Student: The target is the phosphocarrier protein HPr: MSEANGQPLVRELPILNKKGLHARASAKFVQTVENFPDAEVKVTRNGETVHGSSIMGLMMLSAGIGSSITVETSGAQAAEAMAAIEALLADRFHEEE
The starting binder is a nanobody, numbered sequentially along its chain: QVQLQESGGGLVQAGGSLRLSCAASGTTVSINEMGWYRQAPGKEREFVATINKSGRTYYADSVKGRFTISRDNAKNTVYLQMNSLKPEDTAVYYCAVVVISYGSGGGDSLYWGQGTQVTVSS

In silico complex, binder last:
Amino acid sequence: MSEANGQPLVRELPILNKKGLHARASAKFVQTVENFPDAEVKVTRNGETVHGSSIMGLMMLSAGIGSSITVETSGAQAAEAMAAIEALLADRFHEEE
Amino acid sequence: QVQLQESGGGLVQAGGSLRLSCAASGTTVSINEMGWYRQAPGKEREFVATINKSGRTYYADSVKGRFTISRDNAKNTVYLQMNSLKPEDTAVYYCAVVVISYGSGGGDSLYWGQGTQVTVSS
Repeated sequence: MSEANGQPLVRELPILNKKGLHARASAKFVQTVENFPDAEVKVTRNGETVHGSSIMGLMMLSAGIGSSITVETSGAQAAEAMAAIEALLADRFHEEE
Repeated sequence: QVQLQESGGGLVQAGGSLRLSCAASGTTVSINEMGWYRQAPGKEREFVATINKSGRTYYADSVKGRFTISRDNAKNTVYLQMNSLKPEDTAVYYCAVVVISYGSGGGDSLYWGQGTQVTVSS
């Protein structure tokens, strides 16, 4: 069985923290993505796609609490990156609210 | 306090090159994500390029292979080298910086320059 290289994982993930993808949350997202150098991450909202390693790009999505983002991971670490991103968002970016 | 000043815009023929500069004050380009956006007449502002603090770069598909973002830490300046320019690249180009604050208070941490006009004639 070949590895899943190049086959992306795609999931729609809700924004659960009060401030959404503000600067510090976006920085934590990027820090999480950077733990997986063999994964590429793209994030889409309202038809706009940004790179998951760009703090500025993530902020420009303007994703607030109650909205969702579509996360795509690809490459050798796609599954690990997706799992880490899901955990971060489910834990509200480690913010009190 | 944080200020970004773009320069280097102008009129150039299709196929030509320009280098834009973004001089920063009140922040340090080597420790913050910097980027370029552009806005053409009648269009929304669109992403062009970013460079993060580790030096990794990301580009819009429409400019990939033609444009290069870079920085000079000694001059506290970020550049956009634009090669193989097309009329579709005509826009006001804006420099931007993200400054992350870890203190109390939650203001917006994204700052913009005033823009520099690039006009590409056929």
All structures and binding outcomes discussed here come from a structure prediction model, not from laboratory measurement.

Student: On that start, what does p.Thr50Ile + p.Gly106Lys + p.Asp108Trp do, with one mutation in CDR2 and two in CDR3?

Tutor: This mutant is a far poorer predicted binder, so the start remains the running best. Binder Thr50 packs against target Met56, Gly106 only grazes target Lys19, and Asp108 has no steady contact. The model finds no convincing placement for the mutant, so its new contacts can't be read. One likely factor is Lys106, which would bring a positive charge towards the positive Lys19.

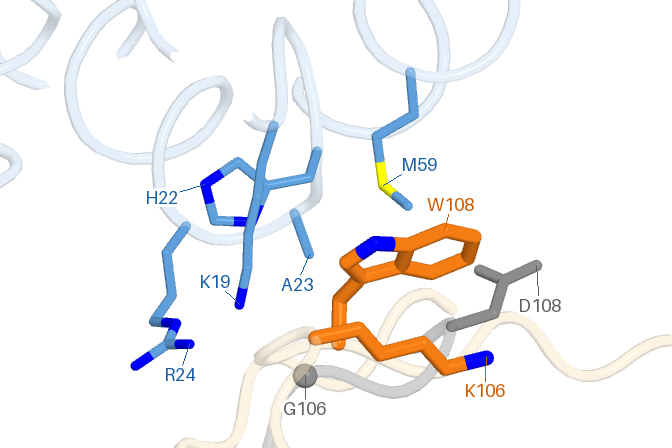
p.Gly106Lys and p.Asp108Trp near target Lys19, His22, Ala23, Arg24 and Met59 (blue), with old side chains gray and new ones orange, laid onto the earlier design's pose. Throughout, dashed lines are the polar contacts of just the one model drawn; the text goes by what most predictions agree on, which may be fewer bonds.

Student: And p.Thr50Ser + p.Val98Lys + p.Gly106Trp, again one in CDR2 and two in CDR3?

Tutor: Computed binding goes sharply down, and the running best stands. In it, Val98 packs on target Met56 and Met59, while Thr50 also touches Met56. No reliable pose emerges for the mutant. Lys98 probably hurts, since a charged side chain suits a greasy methionine surface poorly, but the three mutations were not separated.

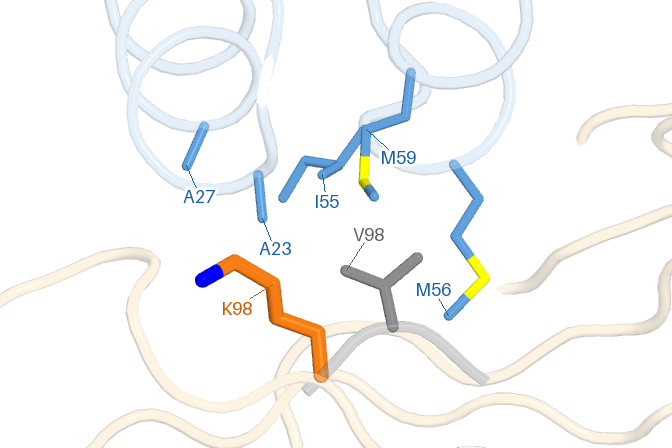
p.Val98Lys beside target Ala23, Ala27, Ile55, Met56 and Met59.

Student: Next is p.Gly35Arg + p.Tyr58Val + p.Ser101Thr, one in each CDR. How does it compare?

Tutor: It is predicted to be severely damaging, and none of it is kept. The running best's Tyr58 packs on target His51 and Ser53 and hydrogen-bonds to Ser53. Ser101 gives a backbone hydrogen bond to Arg24, and Gly35 lies close to Met56. The mutant's placement is too uncertain to show what replaces these. Valine's side chain cannot hydrogen-bond, which may be part of the loss.

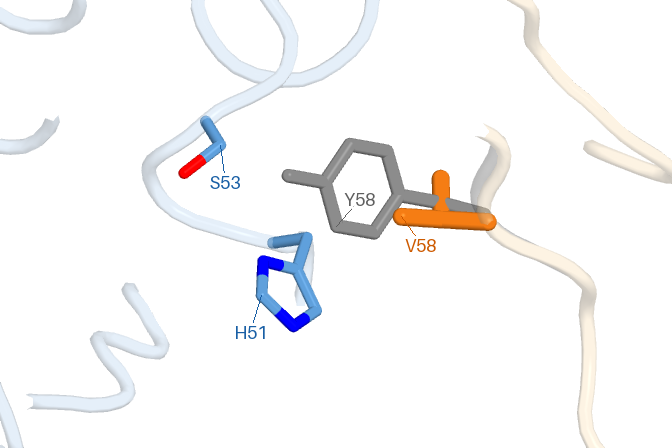
p.Tyr58Val by target His51 and Ser53, laid onto the earlier design's pose.

Student: What about p.Glu33Ile in CDR1 with p.Val98Met + p.Ile100Phe in CDR3?

Tutor: This mutant is predicted to bind much worse, leaving the running best unchanged. Glu33 is a busy residue: its side chain hydrogen-bonds to target Ser54 and to the backbone of Ile55 and Met56, and packs on all three. Val98 covers Met56 and Met59, and Ile100 sits on Ala23. The model can't place the mutant with confidence. Isoleucine can make none of Glu33's hydrogen bonds, a plausible reason for much of the drop.

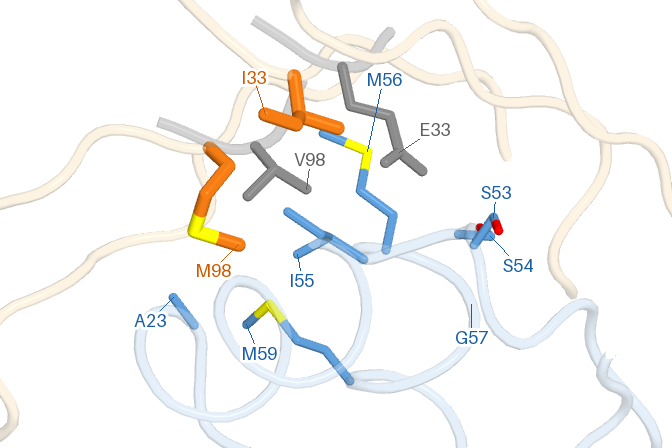
p.Glu33Ile and p.Val98Met with target Ala23, Ser53, Ser54, Ile55, Met56, Gly57 and Met59.

Student: Now p.Tyr58His in CDR2, joined by p.Tyr102Phe + p.Leu110Arg in CDR3?

Tutor: Affinity is expected to fall heavily, so the running best holds. His58 still does well locally, hydrogen-bonding to target His51 and Ser53. Phe102 loses Tyr102's packing on Arg24, and Arg110 stays against Met56 as Leu110 did. Elsewhere, Tyr37 comes off Met60 and Val98 off Met59. A charged arginine among methionines may be what disturbs this greasy patch.

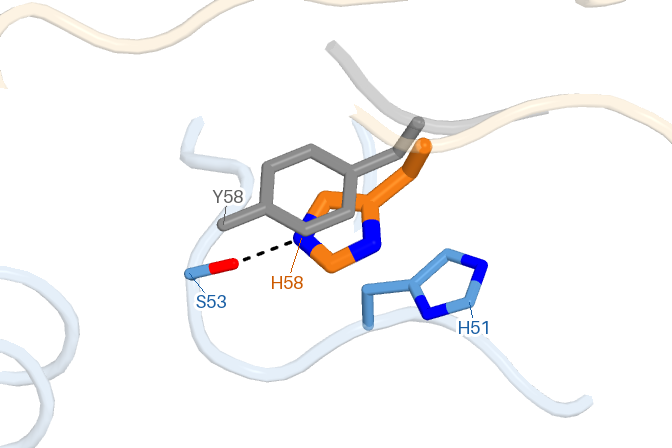
p.Tyr58His facing target His51 and Ser53.

Student: How does p.Glu33Ser + p.Val97Ile + p.Gly103Arg fare, with CDR1 and CDR3 changed?

Tutor: It is a far poorer predicted binder and is set aside. Ser33 makes only slight contact with target Ile55 and Met56, where Glu33 held Ser54 and both backbones by hydrogen bonds. Ile97 loses a weak touch on Met56, and Arg103 merely brushes Arg24. Serine is probably too short to do glutamate's work, though its partners may contribute.

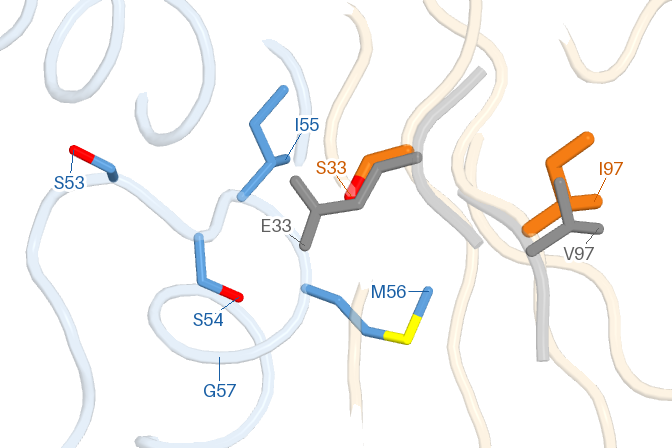
p.Glu33Ser and p.Val97Ile near target Ser53, Ser54, Ile55, Met56 and Gly57.

Student: Then p.Thr50Ser in CDR2 with p.Ile100Trp + p.Leu110Ile in CDR3?

Tutor: Predicted binding is much worse, and the running best remains. Ser50 keeps Met56 and gains a hydrogen bond to target Ser54, while Ile110 moves from Met56 to Met59. Trp100, however, leaves Ala23 for a faint touch on Gln31, and Ala96 and Val98 each lose a methionine contact. Tryptophan may simply be too large for the place beside Ala23.

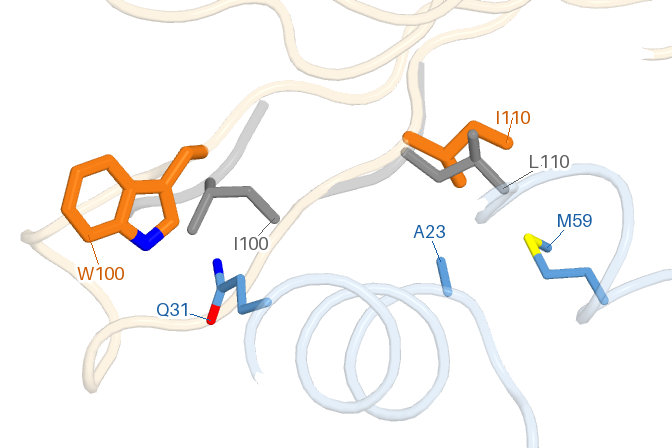
p.Ile100Trp and p.Leu110Ile with target Ala23, Gln31 and Met59, the old binder laid onto the new pose.

Student: What happens with p.Asn52Arg in CDR2 plus p.Tyr102Gln + p.Leu110Trp in CDR3?

Tutor: Computed binding drops a long way, so nothing carries forward. That is surprising from the contacts: Arg52 swaps Asn52's hydrogen bond to target Glu34 for a salt bridge and adds a hydrogen bond to the backbone of Ser53, and Trp110 covers Met59 as well as Met56. Only Gln102 loses ground, giving up Arg24. These contacts don't account for so large a fall.

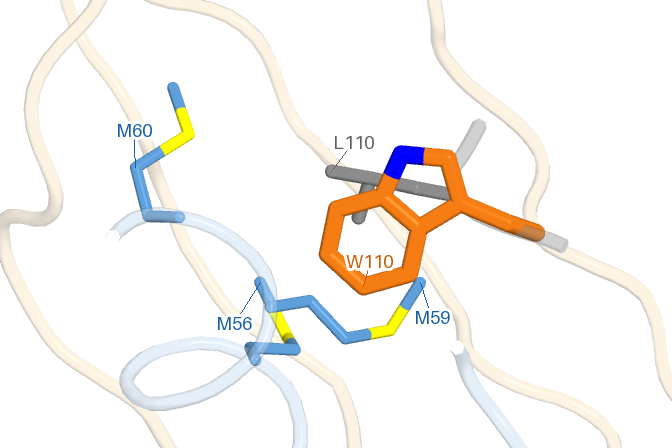
p.Leu110Trp against target Met56, Met59 and Met60.

Student: And p.Tyr58Asn in CDR2 with p.Gly106Glu + p.Ser109Gly in CDR3?

Tutor: This mutant is a better predicted binder and becomes the running best, with all three mutations carried forward. Asn58 packs on target His51 but gives up Tyr58's contacts with Ser53. Glu106 has no steady partner, and Gly109 stays only lightly in touch with Ala23 and Met59. Leu110, unchanged, now reaches Met60 too. The contacts explain the gain only partly, and the credit belongs to the trio.

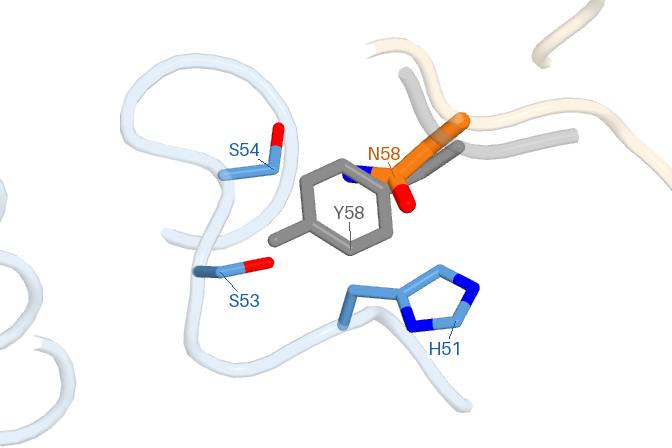
p.Tyr58Asn beside target His51, Ser53 and Ser54.

Student: On this new background, what does the CDR3 trio p.Ile100Val + p.Asp108Glu + p.Gly109Val do?

Tutor: It is predicted to be strongly damaging, and the running best is kept. There, Ile100 packs on target Ala23 and Ile55, Asp108 forms a salt bridge with Arg24, and Gly109 lies lightly against Ala23 and Met59. The mutant has no trustworthy pose. Glu108 keeps the negative charge, so the smaller Val100 or the bulkier Val109 seems a likelier culprit, but nothing here isolates either.

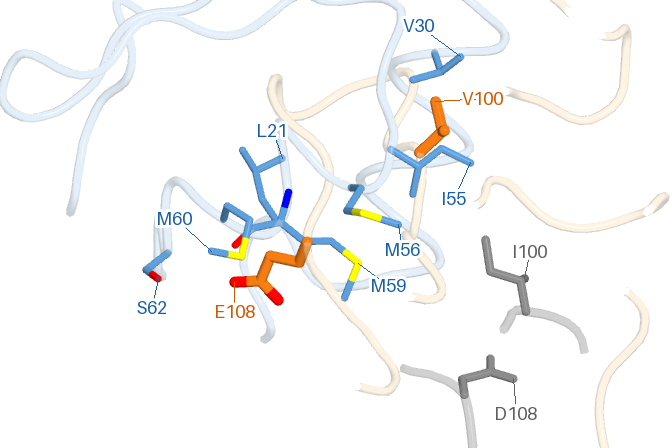
p.Ile100Val and p.Asp108Glu with target Leu21, Val30, Ile55, Met56, Met59, Met60 and Ser62, laid onto the earlier design's pose.

Student: How about p.Gly35Pro + p.Thr50Ser + p.Ser104Gly, one per CDR?

Tutor: Affinity is expected to be greatly reduced, and the running best stays. Pro35 now packs on target Met56, but Ser50 loses Thr50's hold on it, and Gly104 loses a light touch on Arg24. Further off, Tyr37 and Leu110 both leave Met60, and Gly103's backbone hydrogen bond to Arg24 goes. Serine is smaller and less greasy than threonine, which may weaken the Met56 contact.

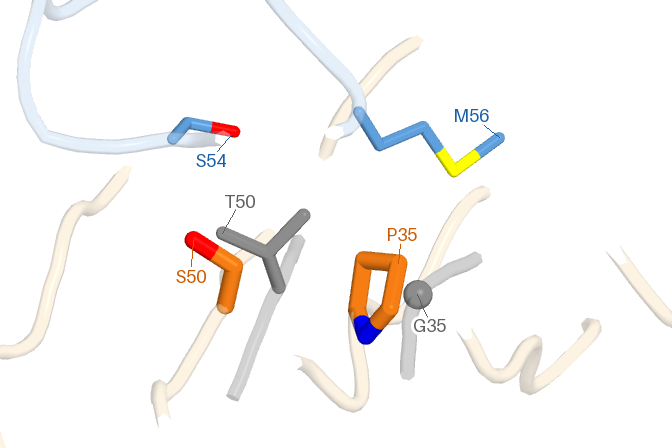
p.Gly35Pro and p.Thr50Ser around target Ser54 and Met56.

Student: Next, p.Asn52Asp in CDR2 and p.Ile100Phe + p.Ser104Met in CDR3?

Tutor: This mutant is predicted to be tolerated, binding about as well as the running best, which is retained. Phe100 keeps target Ala23 and Ile55 and adds Arg24 and Ala27. Met104 loses a slight contact with Arg24. Asp52 sits near Glu34, so repulsion between the two negative charges may offset what phenylalanine gains.

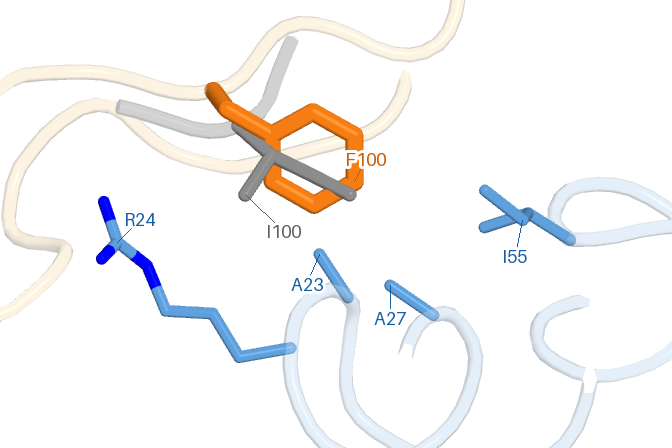
p.Ile100Phe with target Ala23, Arg24, Ala27 and Ile55.

Student: And p.Glu33Ile + p.Thr50Pro + p.Ser101Tyr, again one per CDR?

Tutor: It is a far poorer predicted binder, and the running best is untouched. At stake are Glu33's hydrogen bonds to target Ser54 and the backbone of Ile55 and Met56, Thr50's packing on Met56, and Ser101's backbone hydrogen bond to Arg24. The model gives no dependable pose. As before, isoleucine cannot replace glutamate's hydrogen bonds, which probably matters.

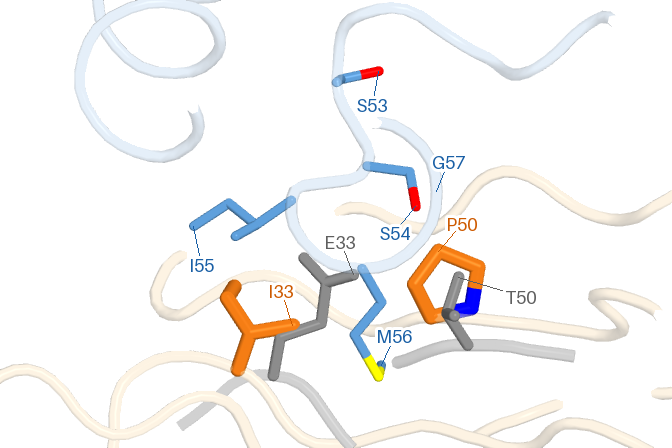
p.Glu33Ile and p.Thr50Pro near target Ser53, Ser54, Ile55, Met56 and Gly57.

Student: What of p.Arg56Asp in CDR2 with p.Val98Ile + p.Gly105Arg in CDR3?

Tutor: Predicted binding is far worse, so none of these mutations is adopted. Asp56 loses Arg56's salt bridge with target Glu34. Ile98 keeps Ile55 and Met56 but drops Met59, and Leu110 leaves Met60. Arg105 packs on Arg24, putting two positive charges close together, a likely source of strain.

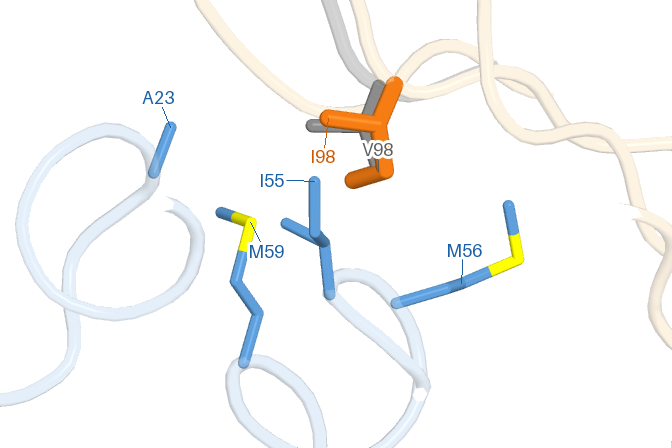
p.Val98Ile beside target Ala23, Ile55, Met56 and Met59.

Student: Then p.Arg56Ala in CDR2 plus p.Tyr102Lys + p.Asp108Glu in CDR3?

Tutor: Computed binding hardly moves, and the running best is retained. Ala56 gives up the salt bridge with target Glu34, so that bridge seems dispensable, at least in this company. Lys102 touches Arg24 as lightly as Tyr102 did. Glu108 preserves the salt bridge with Arg24 and also packs on Ala23, as might be expected when the negative charge is kept.

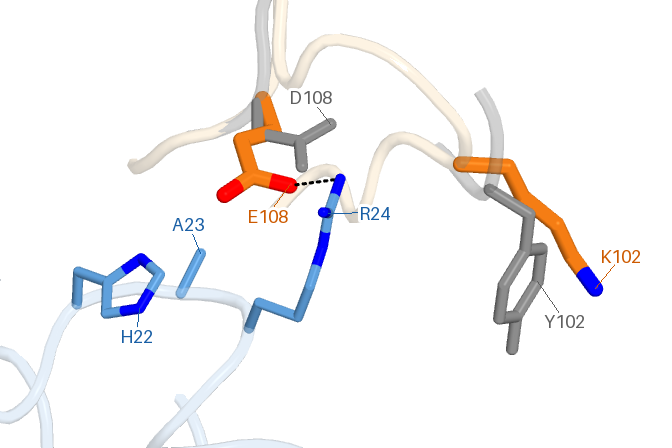
p.Tyr102Lys and p.Asp108Glu by target His22, Ala23 and Arg24.

Student: And p.Glu33Asp in CDR1 with p.Ser101Gly + p.Ser104Asp in CDR3?

Tutor: This is a poorer predicted binder, though not drastically so, and the running best stays. Asp33 keeps only packing on target Ile55, losing the hydrogen bonds to Ser54 and to the backbone of Ile55 and Met56. Gly101 retains its backbone hydrogen bond to Arg24, and Asp104 still just brushes that residue. Aspartate has the same charge as glutamate but is shorter, so reach is the probable problem.

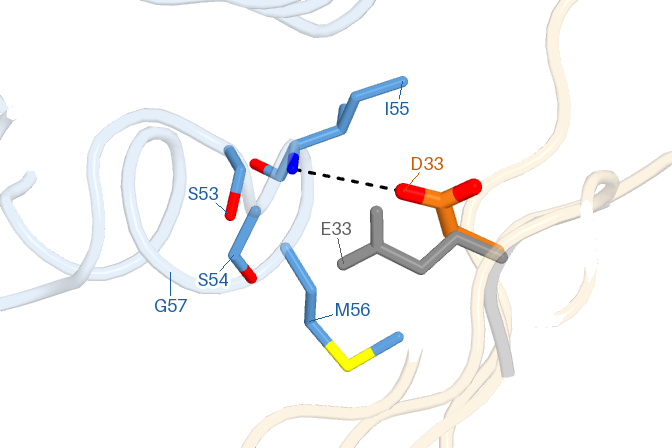
p.Glu33Asp with target Ser53, Ser54, Ile55, Met56 and Gly57.

Student: What does p.Asn52Gly + p.Thr57Ala in CDR2 with p.Leu110Ile in CDR3 do?

Tutor: The combination is predicted to be advantageous and becomes the running best, with all three mutations kept. Ile110 packs on target Met59 as well as Met56 and Met60. Gly52 drops a faint touch on Glu34, and Ala57, like Thr57, has no steady contact. Around them, Asn58 gains packing on Ser53 and a hydrogen bond to its backbone, and Phe47 packs on His51. Wider greasy contact by Ile110 may help, but the three mutations share the credit.

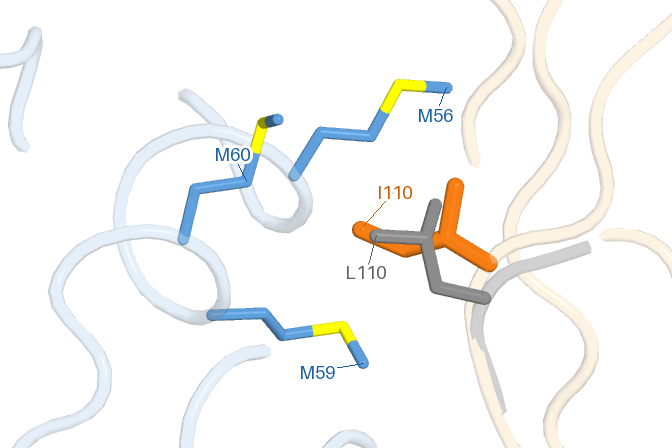
p.Leu110Ile among target Met56, Met59 and Met60.

Student: Which sequence is the best overall, and how does it compare with the start?

Tutor: It is this latest mutant, a far better predicted binder than the start, with a confidently modelled interface: QVQLQESGGGLVQAGGSLRLSCAASGTTVSINEMGWYRQAPGKEREFVATIGKSGRANYADSVKGRFTISRDNAKNTVYLQMNSLKPEDTAVYYCAVVVISYGSGEGDGIYWGQGTQVTVSS

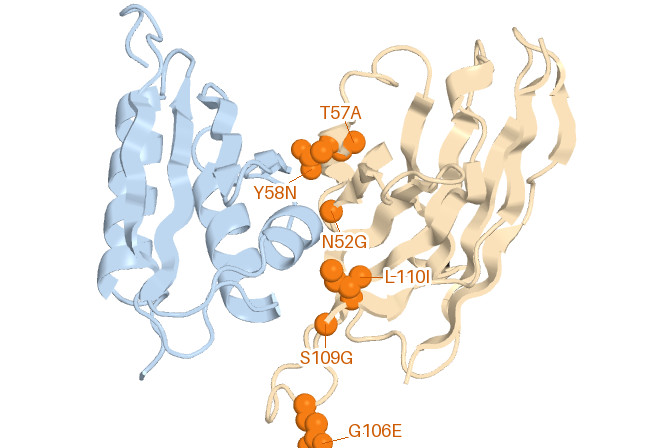
The whole final complex, with HPr pale blue, the nanobody pale orange and the side chains that differ from the start as orange spheres.

Student: So what does this target want from a binder?

Tutor: The predictions favor a greasy centre with polar contacts around it. For target Met56, Met59 and Met60, they favor Val98 and a medium-sized greasy residue at 110, leucine or isoleucine, alongside Tyr37 and Trp112, which were never varied. Lysine at 98 and arginine at 110 appear only in mutants that fare far worse. Thr50 is best left alone: isoleucine, serine and proline all come in losing groups.

Glu33 looks like the key polar residue. Isoleucine, serine and aspartate each accompany a loss, and the modelled shorter side chains lose its hydrogen bonds. At 58, asparagine belongs to a winning trio, while valine and histidine do not. Near Ala23, position 100 accepts isoleucine or phenylalanine; tryptophan and valine appear in losing groups.

Facing Arg24, an acid at 108 is sensible, with the backbones of Ser101 and Gly103 adding hydrogen bonds. Avoid adding positive charge near Arg24 or Lys19, though Lys102 was tolerated in one mutant. Since mutations always came in threes, these are leanings, not proofs.